Sequence changes in an antibody Fv against primosomal replication protein N

Target, primosomal replication protein N (the sequence may be one domain of it): MNQRNHFLVEGHLLITDTVRHTPAGIAMIEGWIIHQSEQGEAGLQRKIDCEMPFVALGEICEKLLKTPSKQNIKCKGFLAARSSKYRQSMVLHITAFEYLN

Starting antibody, heavy and light variable domains, each numbered sequentially: VH: DVQLQESGPSLVKPSQTLSLTCSVTGDSITNGSWSWIRKFPGNRLEYMGYVYYDGDTEYNPSLKSRISITRDTSKNQYYLDLNSVTTEDTATYYCANGIGRYWGQGTLVTVSA VL: DIVLTQSPATLSVTPGNSVSLSCRASQSVYQLFHWYQQKSHESPRLLIKYADELESGIPSRFSGSGSGTDFTLSINSVETEDFGMYFCQQFLLAPSTFGGGTKLEIK

This is the structural model for those sequences.
Amino acid sequence: MNQRNHFLVEGHLLITDTVRHTPAGIAMIEGWIIHQSEQGEAGLQRKIDCEMPFVALGEICEKLLKTPSKQNIKCKGFLAARSSKYRQSMVLHITAFEYLN
Amino acid sequence: DVQLQESGPSLVKPSQTLSLTCSVTGDSITNGSWSWIRKFPGNRLEYMGYVYYDGDTEYNPSLKSRISITRDTSKNQYYLDLNSVTTEDTATYYCANGIGRYWGQGTLVTVSA
Amino acid sequence: DIVLTQSPATLSVTPGNSVSLSCRASQSVYQLFHWYQQKSHESPRLLIKYADELESGIPSRFSGSGSGTDFTLSINSVETEDFGMYFCQQFLLAPSTFGGGTKLEIK
């Protein structure tokens, strides 16, 4: 019944200088995960350089807000649409993370 | 350096609209978030609302039927309108950036017949 | 609304001594919580962000601790310039709320 939706991505964060609140009143931050990697695809090595939109709610907000600038982290979470109107525009909901060396 | 300055009338009659301007220098109001806070007699502070970098607003539910926060990005100013004021709206009004690092000097607004 | 209760309401101290100010939240706010100072006829000044991070330009004699519901602002060796009001603030839940303040005064 419940389909799996789990993502893992590494990078550092550009967090907007703003804490917002959801309609339910919970603290939310947003920004981008700055990601660089090399990936094997179709027998070729590709350089990947992208900025992935994210949001984080509640307790994860406070933990991410205390993360040092340029700290590389491993982010875990799920993808969801930005809105019901724009179902093809996705954002990563970070639910857990850890620092990388 | 970022500076904020409130301007507007110091006296407003009951039932009128209280209108204030915050002028921002040293940063663009299209960065971050910008707020209005008031301090009542007796040292009680209340967040009134925010305008965000993208123009969206968030209001204190206790004020939502009376409050409007707008901005003019070409002037780097944002505004507070509080409708239908009563003497209970007498307070010192501050503008501030979202994290509260930079505050205006505050302006006392008295609501009196 | 999350209620922040500050204690004591007034704290008298001789310069050179150390003090601690308390703020208790009616429910957990994690560390989405700030401390401000406000002296007479001045605007509030951010002291401690996210419960325990000292704001740039604030003297190191100030420190913050706590998470969840119980928070403490500590001032080591109080100086005459430190007298005034101190407010706590939470921003986990809208609307963001402030405590009622603690007045720090000379003994």
């Amino acid at each position: 019944m419940n389909q799996r939706n789990h993502f893992l991505v590494e990078g550092h964060l550009l967090i907007t200088d703003t804490v917002r609140h959801t309609p339910a009143g919970i603290a939310m931050i947003e920004g981008w995960i700055i990601h660089q990697s090399e990936q094997g695809e179709a027998g070729l090595q590709r350089k990947i350089d992208c900025e992935m939109p994210f949001v984080a709610l509640g307790e994860i907000c406070e933990k991410l807000l205390k993360t040092p600038s340029k700290q590389n982290i491993k982010c875990k979470g799920f993808l969801a649409a930005r809105s019901s109107k724009y179902r093809q525009s996705m954002v990563l909901h970070i639910t857990a993370f850890e620092y990388l060396n | 350096d970022v500076q904020l300055q409130e301007s507007g009338p110091s006296l407003v009659k009951p039932s009128q609209t209280l209108s204030l301007t915050c002028s921002v220098t040293g940063d663009s109001i299209t960065n971050g978030s910008w707020s209005w806070i008031r301090k009542f007699p007796g040292n009680r502070l209340e967040y009134m609302g925010y305008v965000y970098y993208d123009g969206d607003t968030e209001y204190n539910p206790s004020l939502k039927s009376r409050i409007s926060i707008t901005r003019d990005t070409s002037k780097n100013q944002y505004y507070l309108d509080l409708n239908s004021v009563t003497t209970e709206d007498t307070a010192t009004y501050y503008c501030a950036n979202g994290i509260g690092r930079y505050w205006g000097q505050g302006t006392l607004v008295t609501v009196s017949a | 609304d999350i209620v922040l209760t500050q204690s004591p309401a007034t704290l008298s101290v001789t310069p050179g001594n150390s003090v601690s100010l308390s703020c208790r939240a009616s429910q957990s706010v994690y560390q989405l919580f700030h401390w401000y100072q406000q002296k007479s006829h001045e605007s509030p000044r951010l002291l401690i962000k996210y419960a325990d991070e000292l704001e740039s330009g604030i003297p190191s004699r100030f420190s913050g601790s706590g998470s969840g519901t119980d928070f403490t602002l500590s001032i080591n060796s109080v100086e005459t310039e430190d007298f005034g009001m101190y407010f706590c603030q939470q921003f986990l839940l809208a609307p963001s709320t402030f405590g009622g303040g603690t007045k720090l005064e000379i003994k």

Everything that follows is computed: the structures and the verdict on each change come from modelling, and no binding has been measured in a laboratory.

The first variant carries one change, heavy-chain Y52W. Computed binding goes down, and the starting antibody remains the running best. Y52 sits in CDR-H2, where its ring packs against the target's T18 and R20. Tryptophan is also large and aromatic, so it could in principle cover the same two residues, but the model gives no dependable placement for it. The contacts therefore do not explain the fall.

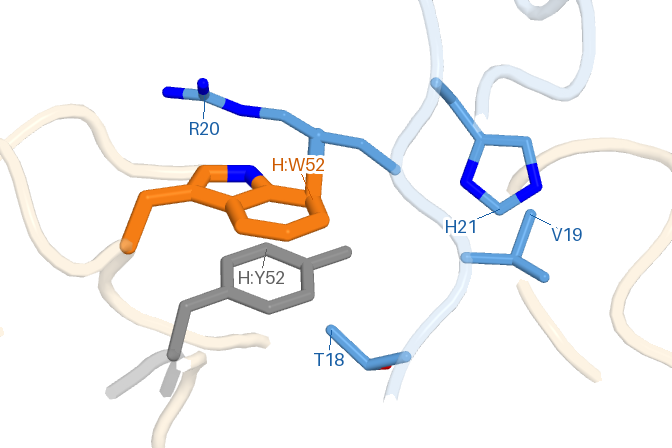
Heavy-chain Y52W, with the old side chain in gray, the new one in orange and the target's T18, V19, R20 and H21 in blue. Throughout, dashed lines are the polar contacts of just the one model drawn; the description keeps to bonds found in a majority of the models.

The next variant joins two heavy-chain changes, S33D + Y52H. It is predicted to destabilize the complex, so neither change is kept. In the running best, S33 in CDR-H1 packs on the target's T18 and forms a hydrogen bond to it through its own backbone, while Y52 covers T18 and R20. Neither new residue is placed with confidence. Histidine has a smaller ring than tyrosine, which may leave T18 and R20 less well covered, but the pair was changed together and the separate effects cannot be told apart.

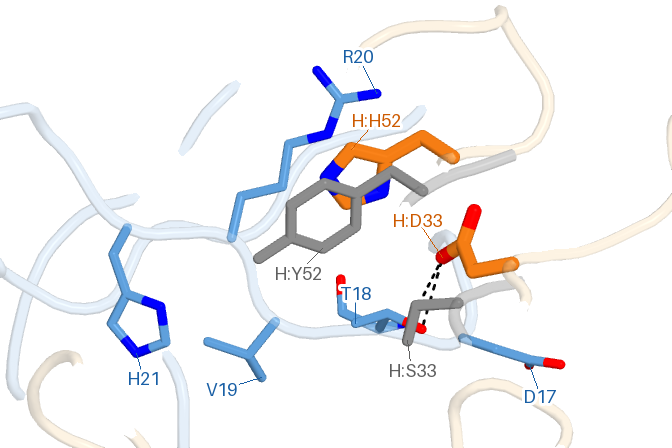
Heavy-chain S33D and Y52H beside the target's D17, T18, V19, R20 and H21.

A variant with one change in each chain follows: heavy-chain S33Y + light-chain Q31R. Predicted affinity falls, and both changes are dropped. S33 is the small residue resting on the target's T18. Q31, in CDR-L1, lies over the target's helix, packing on E62 and K66 and making a backbone hydrogen bond to E62. The modelled positions of the tyrosine and the arginine are both uncertain. One possible cost is that arginine brings a positive charge close to the target's K66, which is also positive, though the fall cannot be assigned to either change.

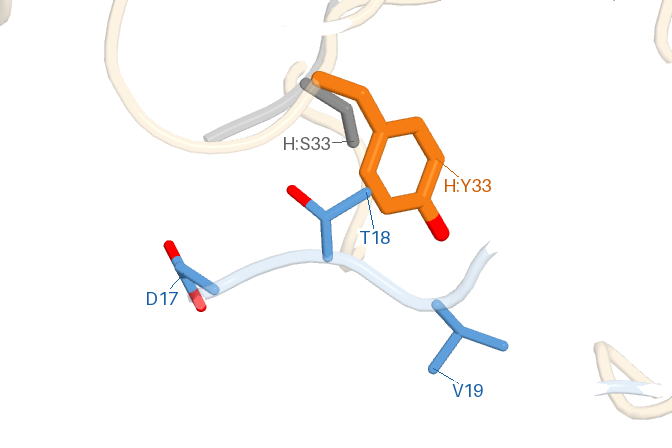
Heavy-chain S33Y, laid onto the earlier design's pose, near the target's D17, T18 and V19.

Light-chain Y50W is the single change in the next variant. Computed binding is lower than for the running best, which stands. Y50, in CDR-L2, packs on the target's L65 and K66 near the end of the helix segment and also makes a backbone hydrogen bond to K66. Tryptophan keeps an aromatic surface, yet the model cannot place it reliably here. Nothing in the contacts shows why the exchange is unfavorable.

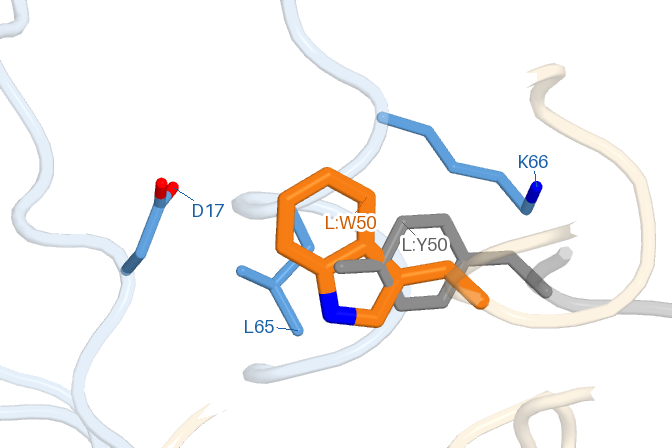
Light-chain Y50W with the target's D17, L65 and K66.

Light-chain E53S comes next. The change is predicted to destabilize the complex and is not carried forward. E53 lies in CDR-L2, where its negative side chain forms a salt bridge with the target's positive K66. Serine is shorter and uncharged, so it cannot form that salt bridge, and no trustworthy new contact appears in its place. Loss of the charge pairing is a likely reason for the result.

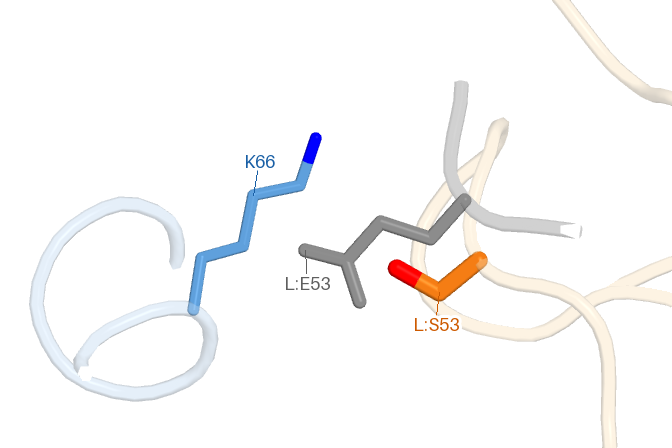
Light-chain E53S facing the target's K66.

The same position changes again in a light-chain pair, E53V + A94G. Predicted affinity is lower than that of the running best, and both original residues stay. Valine, like serine, has no charge to offer the target's K66, which may account for part of the loss. A94, in CDR-L3, packs on the target's H21 and pairs with G25 backbone to backbone. Glycine removes its small methyl side chain, but neither new residue has a reliable modelled position, and the contribution of A94G remains unknown.

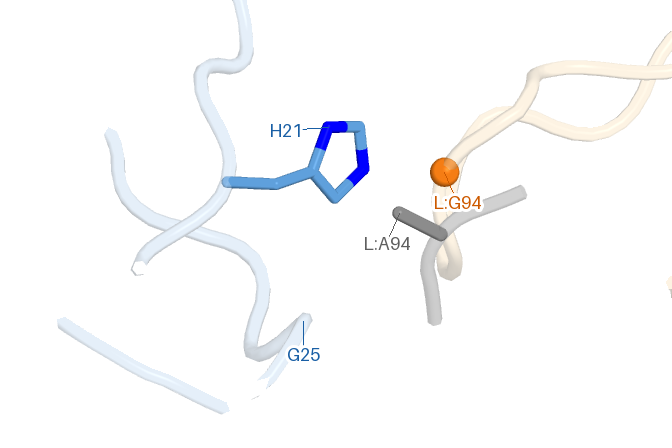
Light-chain A94G near the target's H21 and G25.

Heavy-chain Y52D returns to CDR-H2. Again computed binding goes down, and Y52 is retained. An aspartate might be expected to attract the target's positive R20, but no confident contact of that kind is seen. What it certainly lacks is the broad ring that tyrosine lays over T18 and R20, and the loss of that surface is a plausible cause.

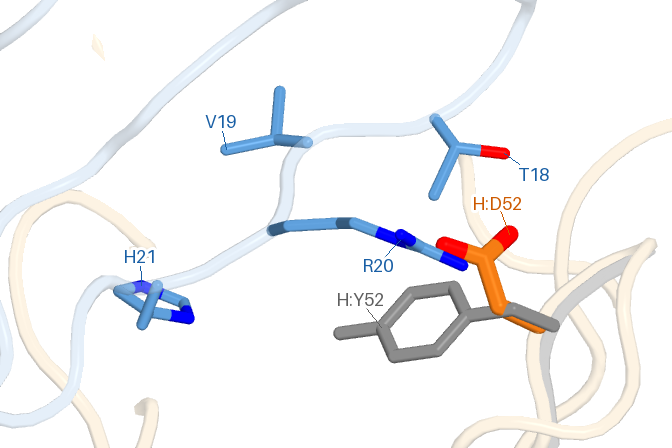
Heavy-chain Y52D, laid onto the earlier design's pose, near the target's T18, V19, R20 and H21.

In light-chain D52Y, an acidic residue of CDR-L2 gives way to an aromatic one. The variant has lower predicted affinity than the running best, so D52 stays. Before the change, D52 shares the target's K66 with its neighbor E53, each forming a salt bridge with it. Tyrosine is neutral at ordinary pH and cannot replace that charge pairing, which probably contributes to the loss. Its own placement is unclear.

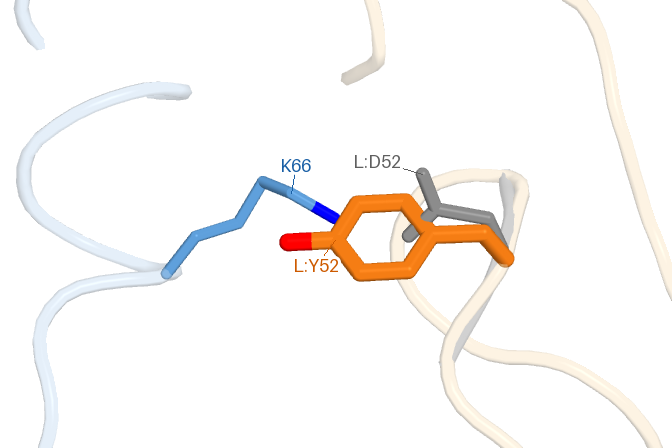
Light-chain D52Y, laid onto the earlier design's pose, near the target's K66.

Heavy-chain E58Q replaces an acid with its neutral counterpart of similar size. Predicted affinity rises, and this variant becomes the running best, so Q58 is carried into everything that follows. E58, at the far end of CDR-H2, packs on the target's H21 and hydrogen-bonds to both its side chain and its backbone. Q58 makes only marginal contact with H21 and T22. The antibody also shifts in the model, losing some packing on T18, E62 and K66. Fewer contacts accompany a better result, so the contacts do not explain the gain.

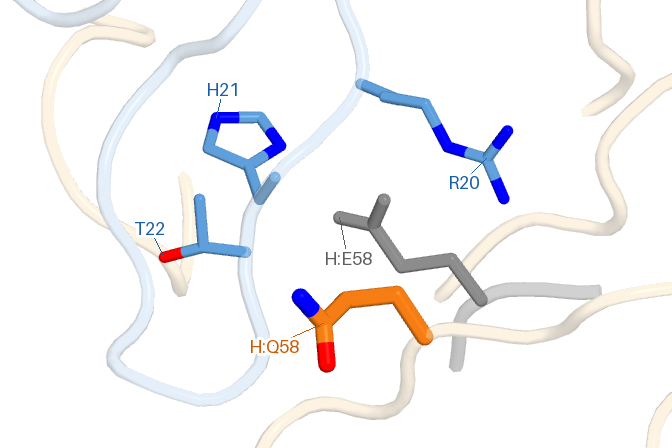
Heavy-chain E58Q beside the target's R20, H21 and T22.

On this new background, light-chain Q31T is tried. It is predicted to destabilize the complex, and Q31 remains. In the running best, Q31 packs on the target's E62 and K66, hydrogen-bonds to E62 through its backbone, and now reaches K66 with its side chain as well. Threonine is also polar but shorter, so it may fall short of K66. The model does not settle on a position for it.

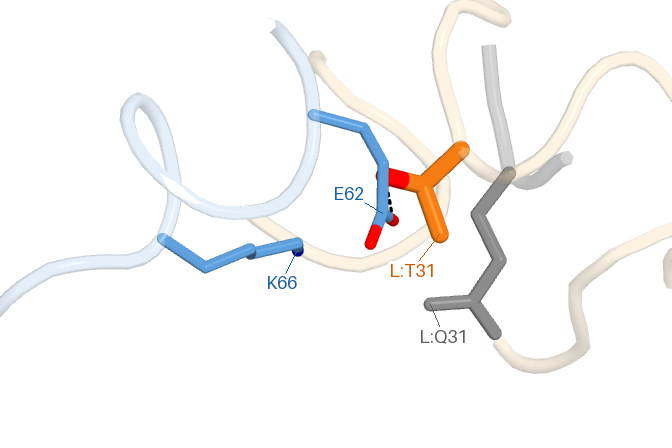
Light-chain Q31T over the target's E62 and K66.

Heavy-chain Y52G strips position 52 of its side chain. Computed binding falls once more, and the tyrosine is kept. In the shifted pose of the running best, Y52 packs on the target's R20 and its side chain hydrogen-bonds to the backbone of T18. Glycine can supply neither interaction, a straightforward candidate for the loss, although the glycine's own pose is not reliable.

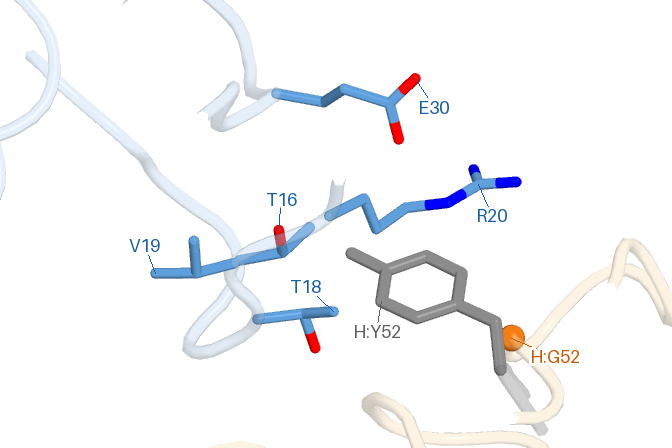
Heavy-chain Y52G near the target's T16, T18, V19, R20 and E30.

Heavy-chain Y50F removes only a hydroxyl group. Predicted affinity is essentially unchanged, and the running best keeps its tyrosine. Y50, at the start of CDR-H2, hydrogen-bonds through its side chain to the target's H21, both side chain and backbone. Phenylalanine cannot make those bonds and only grazes D17 and T18, while the salt bridge between heavy-chain D54 and the target's R20 also disappears from the model. Such losses would usually suggest weaker binding, and the contacts do not show what offsets them.

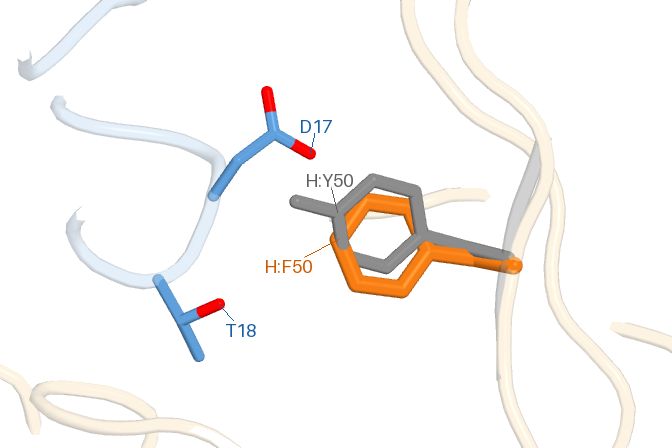
Heavy-chain Y50F, with the old binder laid onto the new pose, near the target's D17 and T18.

Light-chain F91L exchanges an aromatic side chain in CDR-L3 for a smaller aliphatic one. The variant is predicted to bind less well than the running best, so F91 stays. F91 packs on the target's V19 and makes a backbone hydrogen bond to H21. Leucine is still hydrophobic but lacks the flat ring, and reduced cover over V19 may be part of the cost. Its contacts are not resolved with confidence.

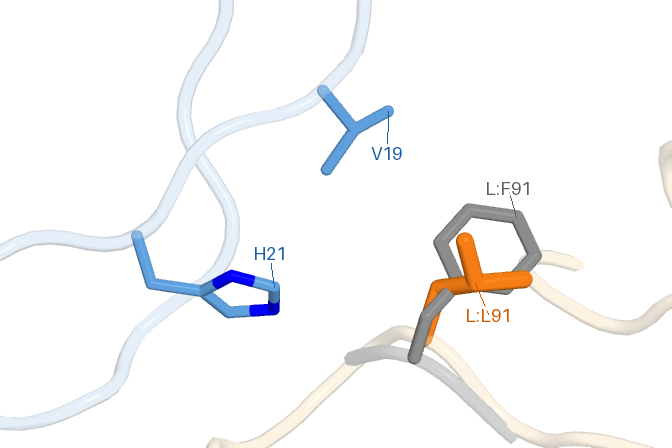
Light-chain F91L with the target's V19 and H21.

Light-chain Y30D places an acid in CDR-L1. Predicted affinity drops by a large margin, and Y30 is retained. The tyrosine packs on the target's E59, on a helix that also presents E62. Aspartate would bring negative charge towards a surface that is already negative, so repulsion is a reasonable inference, even though the new side chain has no dependable position.

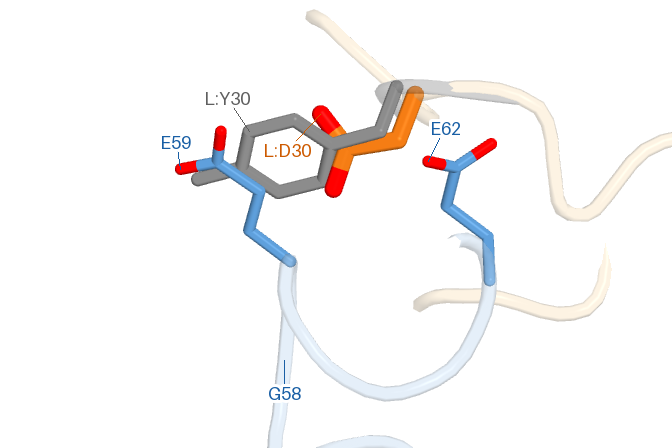
Light-chain Y30D near the target's G58, E59 and E62.

Light-chain L92F enlarges a hydrophobic residue in CDR-L3. Computed binding goes up, and the variant becomes the running best, now carrying heavy-chain E58Q and light-chain L92F. Position 92 keeps the same listed partners: a backbone-to-backbone hydrogen bond with the target's A27 and packing on G58. Elsewhere, heavy-chain Y50 gains packing on R20 and light-chain Y50 on K66. Phenylalanine's larger surface may suit this spot better, but the unchanged local contacts offer no direct proof.

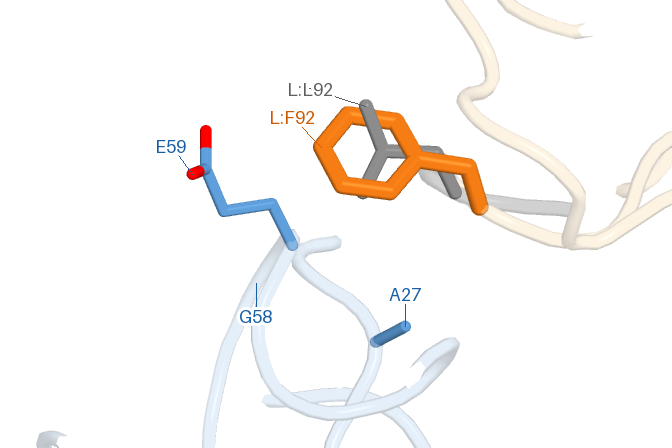
Light-chain L92F beside the target's A27, G58 and E59.

The next variant joins neighboring heavy-chain changes, Y52W + Y53M. It is predicted to stabilize the complex by a large margin, and both changes enter the running best. W52 packs on the target's T16, T18, V19 and R20, where Y52 covers only T18 and R20. M53 gives up a hydrogen bond to E30 and packs on T16 instead. In CDR-H3, I99 now packs on D17 and R101 forms a salt bridge with it. One feature looks unfavorable: D54 comes close to the like-charged E30. The wider hydrophobic cover probably helps. Y52W alone does worse in the starting antibody, but that background also lacks E58Q and L92F, so the gain cannot be credited to either new change.

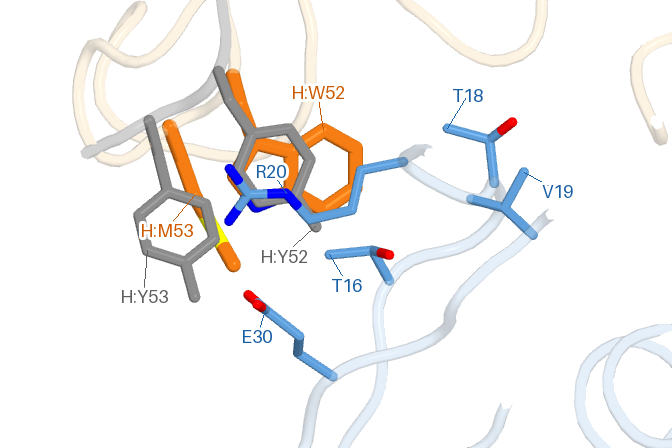
Heavy-chain Y52W and Y53M near the target's T16, T18, V19, R20 and E30.

The overall best is this variant, with heavy-chain Y52W, Y53M and E58Q plus light-chain L92F; its predicted affinity is far higher than the starting antibody's, and its modelled interface is moderately confident: VH: DVQLQESGPSLVKPSQTLSLTCSVTGDSITNGSWSWIRKFPGNRLEYMGYVWMDGDTQYNPSLKSRISITRDTSKNQYYLDLNSVTTEDTATYYCANGIGRYWGQGTLVTVSA VL: DIVLTQSPATLSVTPGNSVSLSCRASQSVYQLFHWYQQKSHESPRLLIKYADELESGIPSRFSGSGSGTDFTLSINSVETEDFGMYFCQQFFLAPSTFGGGTKLEIK

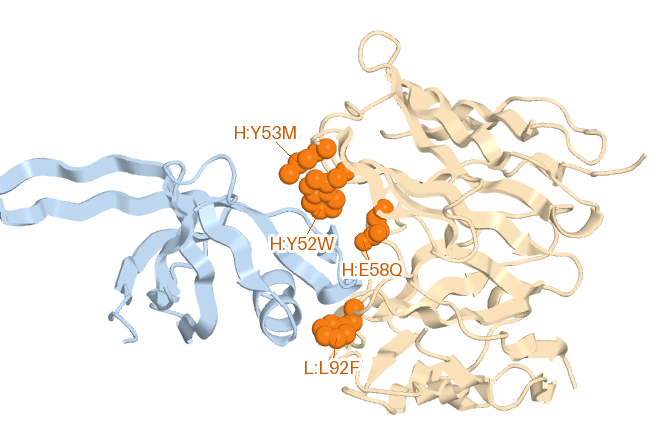
The whole final complex, with the target in pale blue, the binder in pale orange and the side chains that differ from the start as orange spheres.

Taken together, the predictions favor a binder that matches two kinds of surface. Around the target's K66, they favor acids at light-chain positions 52 and 53: every replacement tried there removes the charge and does worse, though one came with A94G. Beside E59 and E62, they favor a neutral aromatic residue at light-chain position 30 and strongly disfavor an acid. Light-chain Q31 is best left as a long, neutral polar residue, with the arginine result clouded by its partner change. Light-chain Y50 is also best kept, since even tryptophan does worse.

Along the target's T16 to R20 stretch, the predictions favor broad side chains. Light-chain F91 is preferred to leucine over V19. At heavy-chain position 52, aspartate and glycine do worse, as does histidine alongside S33D; tryptophan does well only together with M53 and the two earlier gains. Glutamine is favored over glutamate at heavy-chain position 58, and phenylalanine over leucine at light-chain position 92, for reasons the contacts leave open. Heavy-chain position 50 accepts phenylalanine without a clear change. Heavy-chain S33 was altered only in pairs that did worse, so keeping it is the cautious choice, not a proven need.